# Tuning a minibinder against an AsnC/Lrp ligand-binding domain

A methionine, with its long, flexible, nonpolar side chain, marks this binding site. It sits on a target helix carrying both hydrophobic and polar residues, beside a strand and a loop. The target is an AsnC/Lrp transcription regulator ligand-binding domain protein from Heyndrickxia, and the binder has 77 residues.

Target sequence: MKRLQEKGIIEGFSARVSPKAVGREVVAYMQVSEIKMSTYTEFEKWIVQVPEIVECHRLTGAVSYLLKAAVTSMDHLSKLIDRLTPYGNINTSIVLSSPVAFRCITPVPFEEKQKN

Starting binder: NNNSKGGVSPQQVADMEEYVKKMSEEEMEEMADFIEKNSRNMNKAEALLMLRTMLRRSKDPKLKRKIRRIIKKVEAQ

A model of the two together, with the target as the first chain:
Amino acid sequence: MKRLQEKGIIEGFSARVSPKAVGREVVAYMQVSEIKMSTYTEFEKWIVQVPEIVECHRLTGAVSYLLKAAVTSMDHLSKLIDRLTPYGNINTSIVLSSPVAFRCITPVPFEEKQKN
Amino acid sequence: NNNSKGGVSPQQVADMEEYVKKMSEEEMEEMADFIEKNSRNMNKAEALLMLRTMLRRSKDPKLKRKIRRIIKKVEAQ
Repeated sequence: MKRLQEKGIIEGFSARVSPKAVGREVVAYMQVSEIKMSTYTEFEKWIVQVPEIVECHRLTGAVSYLLKAAVTSMDHLSKLIDRLTPYGNINTSIVLSSPVAFRCITPVPFEEKQKN
Repeated sequence: NNNSKGGVSPQQVADMEEYVKKMSEEEMEEMADFIEKNSRNMNKAEALLMLRTMLRRSKDPKLKRKIRRIIKKVEAQ
């Protein structure tokens, strides 16, 4: 419904795609830390154009960004890391399994939401 | 007690075994090459756990020698 999008309750619509089904067999998370202040804008402008990065979040604390990548191989992941290292210190974690791969956000029930 | 030795829990070991169990010899070699290049950008204890698990499961003597060499390199970091 158009009114729910106008109110910001629904942010958009998309399809959830299996990385493996489209040839992206390796999923990894990368923590980016120690980014220089002068490179935050440059990093964000660049990272939004990187198709292997499927999520990028700015965090509070010692880690500035948490990235999720879906790539075709370990070699592909290695090349992606090489492109990230100029921006900061990178810590890489390979996803071993995803017990909850994705879950839709459901509204808080009206009773709980209106509780005082 | 063995609760926190080297930062690797029994659950982490079990998860790693399940992951490596599904890998071919070629995939193990690709992972070993990745770790050799990128271990400074990974948690050291977890990288070593992956390498040791692959070493136990590989049936290729050439790959086993390569993995042993990489383990020594990572341990020395």

Nothing here rests on experiment: all structures and binding outcomes are computed predictions.

The binder's second helix lies against the target helix bearing that methionine, Met74, while its first helix meets target Leu96. Each step changes the current lead, the best binder so far.

## Step 1: R56K and K73E

Binder Arg56 and Lys73, in helices 3 and 4, make no steady target contact. Following these changes, the binder is predicted to bind about as strongly as before. The new residues also stay clear, which probably explains why even a charge reversal is tolerated. Neither is kept.

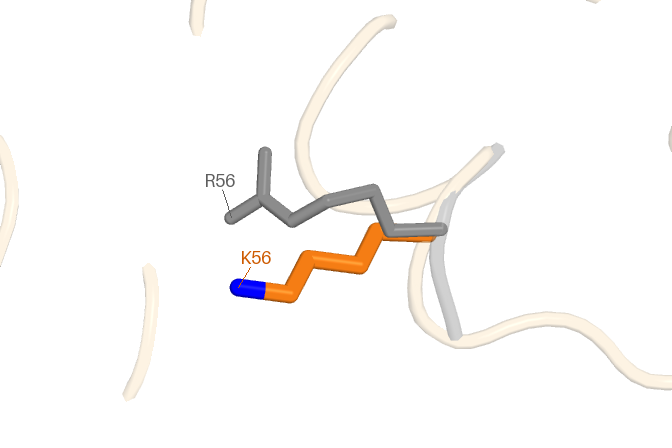
R56K, with the old side chain gray and the new one orange; target residues would be blue, but none is close enough to draw. In every panel, a dashed line is a polar contact in that particular model; only those that persist from model to model count as bonds in the text.

## Step 2: S4G and E17D

Binder Ser4, in a loop, and Glu17, in helix 1, have no lasting hold on the target. The binder bearing S4G and E17D is expected to stick about as well as the current lead. Neither replacement engages the target, and the lead stays.

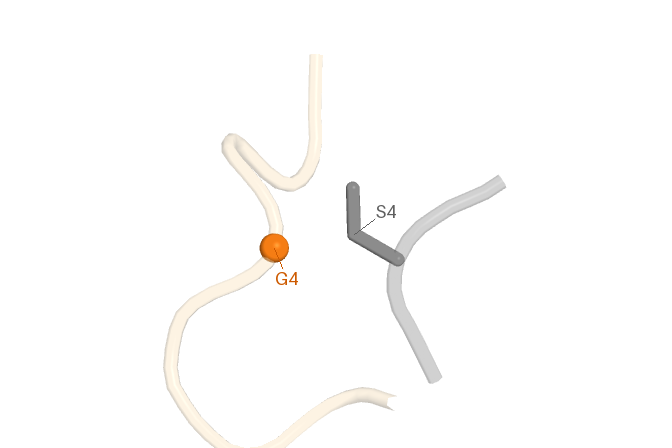
S4G, with the old binder laid onto the new pose and no target residue near enough to show.

## Step 3: F34L and K37R

In helix 2, binder Phe34 rests against target Met74, Leu77, Ser78 and Ile81. Lys37 hydrogen-bonds to target Ser78 and forms a salt bridge with Asp82. For this variant, predicted binding strength shrinks sharply, and no reliable pose emerges. Leucine may cover the patch less fully, or arginine's bulkier tip may fit poorly. Both are dropped.

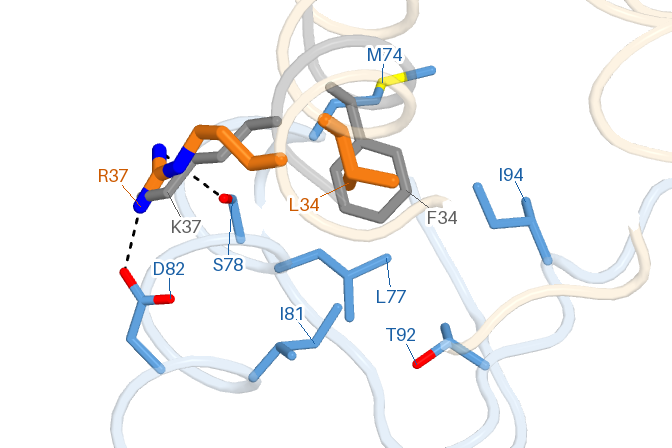
F34L and K37R with target Met74, Leu77, Ser78, Ile81 and Asp82.

## Step 4: D15L and F34W

Binder Asp15, in helix 1, grazes target Leu96, while Phe34 covers the patch around target Ile81. Following these changes, modelled binding is weaker, and the pose is uncertain. Tryptophan's larger ring might crowd the patch, though Leu15 could also be responsible. The lead stands.

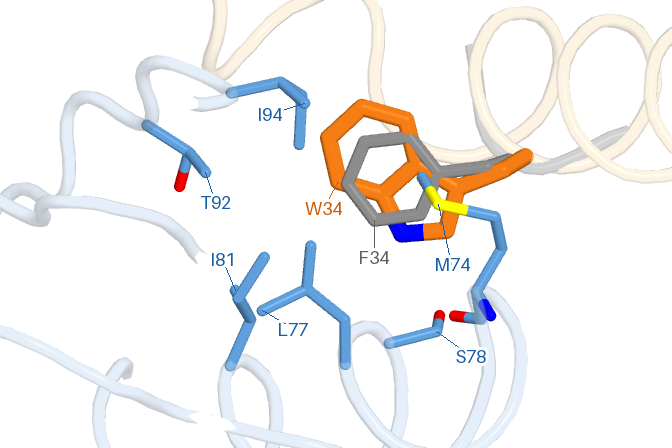
F34W beside target Met74, Leu77, Ser78 and Ile81.

## Step 5: F34Y and N41D

Binder Phe34 lies on the target helix, and Asn41, in the following loop, shares a backbone-to-backbone hydrogen bond with target Thr92. This binder is predicted to stick worse than the current lead, with no dependable placement. Tyrosine's hydroxyl may be costly in nonpolar surroundings, as may aspartate's charge beside the strand. Neither carries forward.

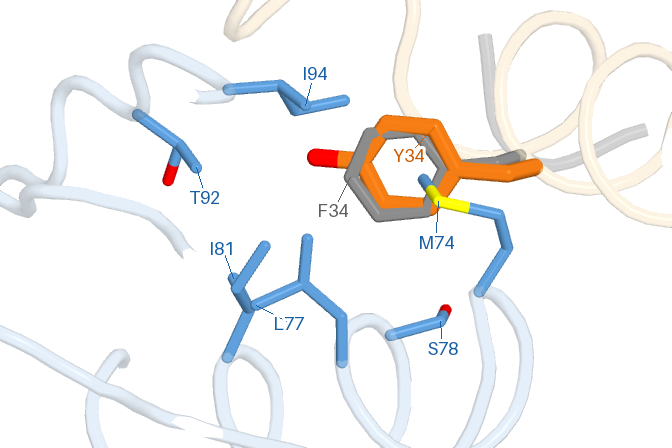
F34Y among target Met74, Leu77, Ser78 and Ile81.

## Step 6: Y19F and F34L

Binder Tyr19, in helix 1, leans on target Leu96, and Phe34 on the target helix. For this variant, computed binding strength falls, and its position on the target is unclear. Both weakened variants with Leu34 point toward the lost ring, but Tyr19's missing hydroxyl could matter too. The pair is discarded.

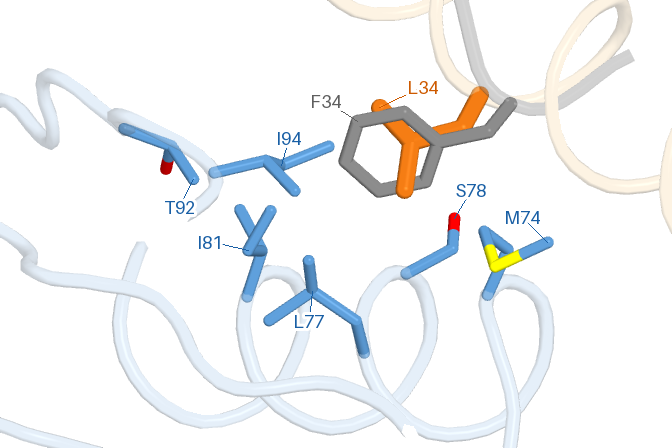
F34L facing target Met74, Leu77, Ser78 and Ile81.

## Step 7: Y19D and N38T

Binder Tyr19 contacts target Leu96, and Asn38, in helix 2, hydrogen-bonds to target Ser78. Following these changes, the binder is expected to bind far more weakly, and no trustworthy pose is found. Aspartate is a poor partner for leucine, and branched threonine may miss the serine or strain the helix. Both are set aside.

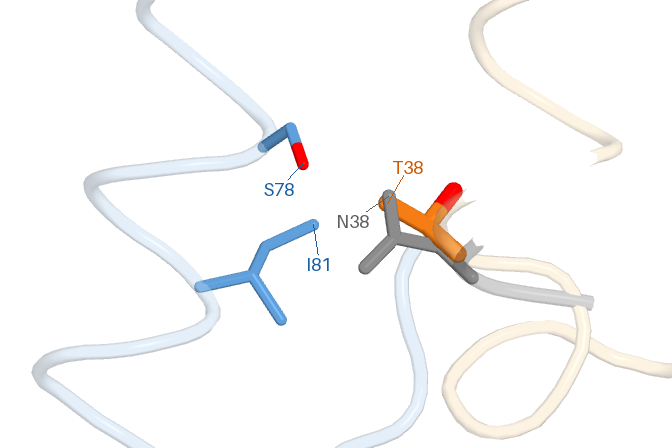
N38T near target Ser78 and Ile81.

## Step 8: E30Y and K37N

In helix 2, binder Glu30 brushes target Met74, and Lys37 pairs with target Ser78 and Asp82. The binder bearing these changes is predicted to stick much worse than the current lead, without a settled pose. Neutral asparagine cannot form the salt bridge, and tyrosine may be too bulky near the methionine. The lead is unchanged.

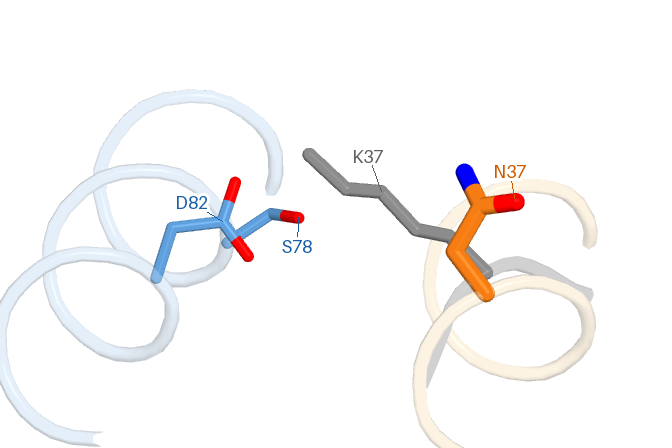
K37N opposite target Ser78 and Asp82.

## Step 9: D15A and E30G

Binder Asp15 and Glu30 only skim target Leu96 and Met74, respectively. For this variant, predicted binding strength grows, and it becomes the current lead. Ala15 and Gly30 touch those residues just as lightly, so their contacts don't explain the gain. Removing charge from the edges of nonpolar surfaces may help, since charged groups resist losing their water.

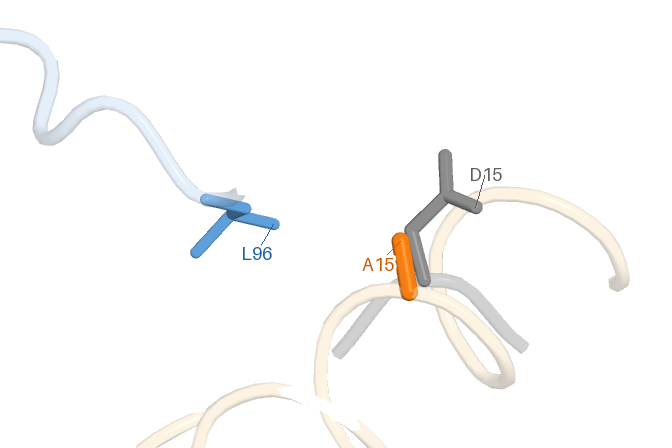
D15A next to target Leu96.

## Step 10: G30V and F34M

Binder Gly30 just reaches target Met74, and Phe34 still occupies its patch. Following these changes, modelled binding is far weaker, and the pose cannot be trusted. Flexible methionine may be a poor substitute for a flat ring, and valine could crowd position 30. Neither is retained.

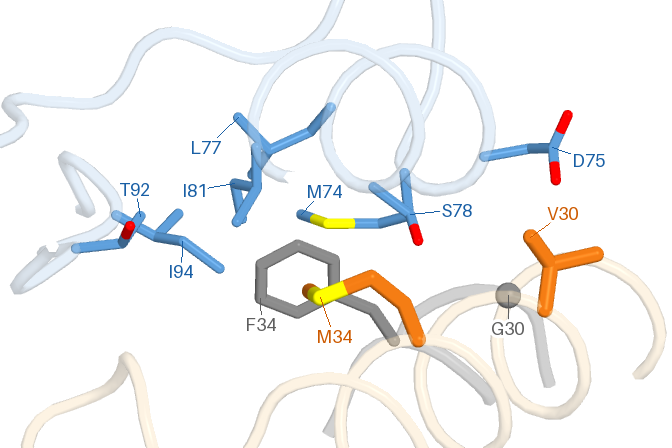
F34M and G30V with target Met74, Asp75, Leu77, Ser78 and Ile81.

## Step 11: Y19V and F34Y

Binder Tyr19 now rests on target Ile94 as well as Leu96, and Phe34 remains on the target helix. This binder is expected to stick far worse than the current lead, with no convincing pose. Valine probably lacks tyrosine's reach, while Tyr34 again brings a hydroxyl to a largely nonpolar patch. Both are rejected.

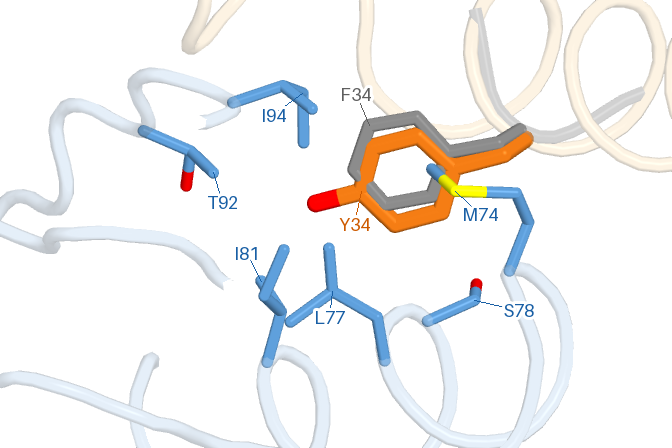
F34Y, with the variant laid onto the earlier design's pose, by target Met74, Leu77, Ser78 and Ile81.

## Step 12: A15D and E27G

Binder Ala15 grazes target Leu96, and Glu27, in helix 2, has no steady partner in this lead. For this variant, computed binding strength shrinks. Asp15 still grazes the leucine, and Gly27 engages nothing. The result fits a penalty for charge at position 15, but glycine could also loosen the helix. The lead holds.

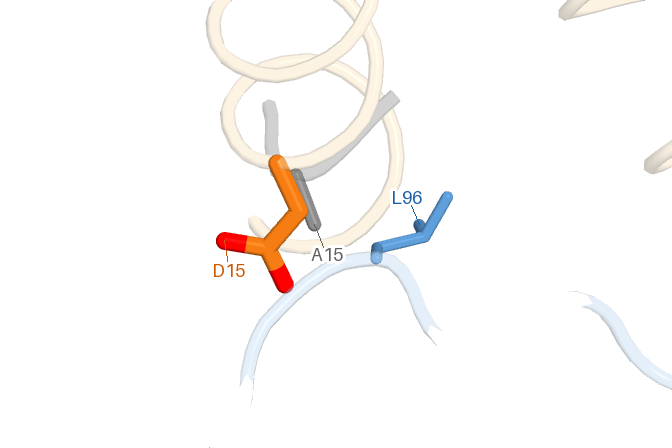
A15D beside target Leu96.

## Step 13: Y19M and S24G

Binder Tyr19 spans target Ile94 and Leu96, while loop residue Ser24 stays off the target. Following these changes, the binder is predicted to bind much more weakly. Met19 keeps only Leu96, and Gly24 remains clear. Binder Phe34 picks up Ile94, and Glu27 approaches the like-charged target Glu25. Losing the ring is a plausible cause, though a floppier loop may contribute. Neither change survives.

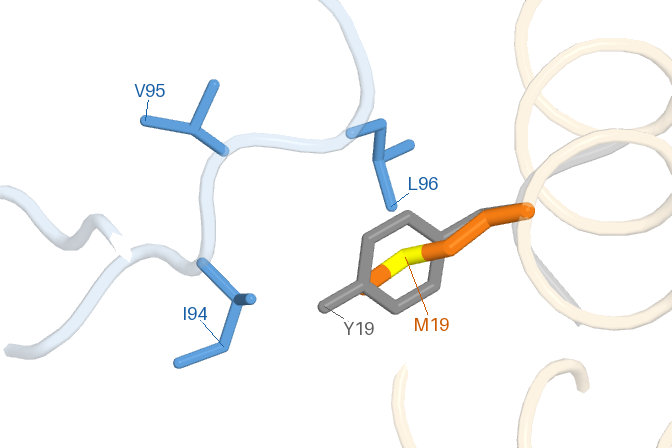
Y19M with target Ile94, Val95 and Leu96.

## Step 14: N38W and A45G

Binder Asn38 hydrogen-bonds to target Ser78, and Ala45, in helix 3, has no steady target contact. The binder bearing these changes is predicted to stick better than the current lead, and replaces it.

Trp38 keeps the hydrogen bond and also lies across target Ser78, Ile81, Asp82 and Thr85. Gly45 stays clear. Binder Asn41 trades its packing against target Ile90 for hydrogen bonds to Asn89 and the Ile90 backbone. Binder Lys37 loses its bond to Ser78, and Glu27 nears target Glu25. Tryptophan, combining a broad ring with a hydrogen-bond donor, is the likelier source of the gain, though it is never tested alone.

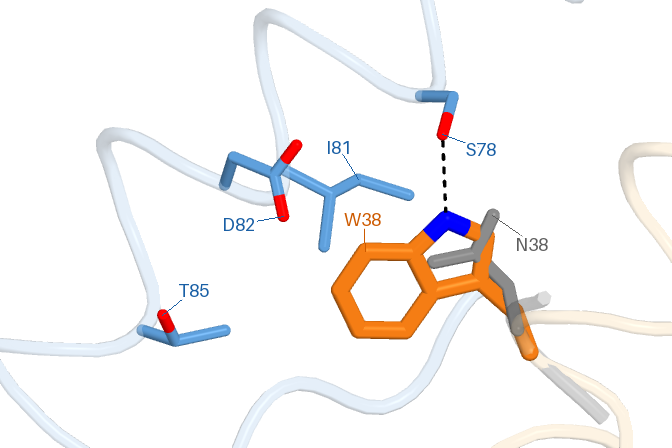
N38W against target Ser78, Ile81, Asp82 and Thr85.

## Step 15: Q12T and E29L

Binder Gln12, in helix 1, brushes target Leu96, and Glu29, in helix 2, has no regular partner. For this variant, expected binding strength persists at about the same level. Thr12 touches just as lightly, Leu29 stays away, and binder Ala15 settles against Leu96. These peripheral shifts seem to matter little, and the lead stays.

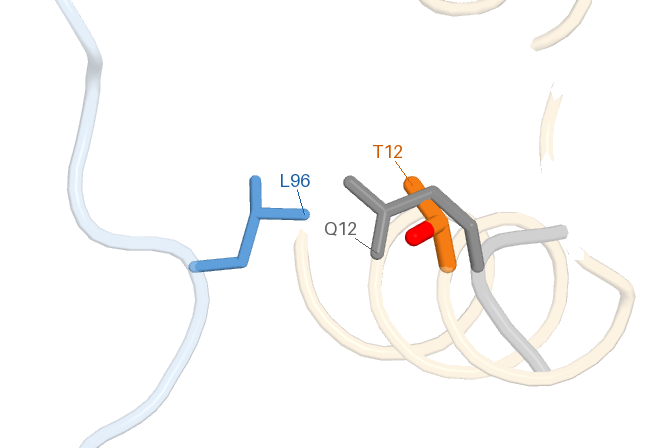
Q12T near target Leu96.

## Step 16: K5T and E46D

Binder Lys5, in a loop, and Glu46, in helix 3, make no lasting target contact. Following these changes, the binder is predicted to bind more strongly, and it takes the lead. Neither new residue engages the target. Binder Glu27 no longer sits close to target Glu25, which may ease repulsion, but the contacts offer no direct explanation.

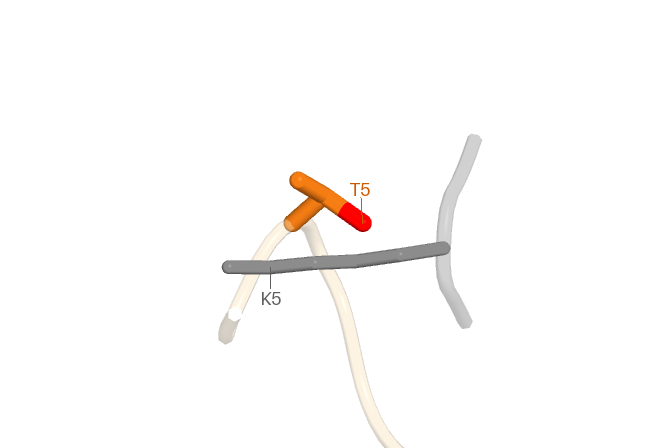
K5T, with the old binder laid onto the new pose and no target residue within drawing range.

## What this target wants

The best design carries K5T, D15A, E30G, N38W, A45G and E46D. It has a confidently modelled interface and is predicted to bind far better than the starting binder.

Final binder: NNNSTGGVSPQQVAAMEEYVKKMSEEEMEGMADFIEKWSRNMNKGDALLMLRTMLRRSKDPKLKRKIRRIIKKVEAQ

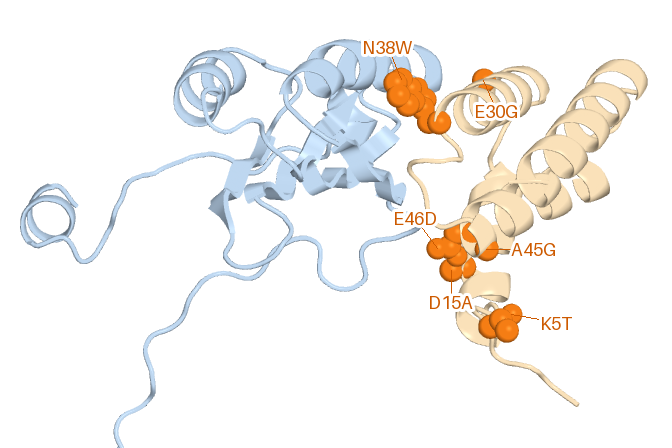
The final complex, with the target pale blue, the binder pale orange and side chains that differ from the start as orange spheres.

The predictions favor aromatic side chains at the heart of the interface: binder Phe34 on target Met74, Leu77, Ser78 and Ile81, Trp38 farther along that helix, and Tyr19 on target Ile94 and Leu96. Binder Met16 and Met31 add nonpolar cover for target Leu96 and Met74, though neither is varied. The polar anchors are binder Lys37, paired with target Asp82, and Asn41, hydrogen-bonded to the target strand.

At the rim, the predictions favor small, uncharged residues at binder positions 15 and 30. They argue against replacing Phe34, Tyr19 or Lys37, even with similar residues, since every such variant is predicted to bind more weakly. All changes come in pairs, so these single-position preferences remain inferences.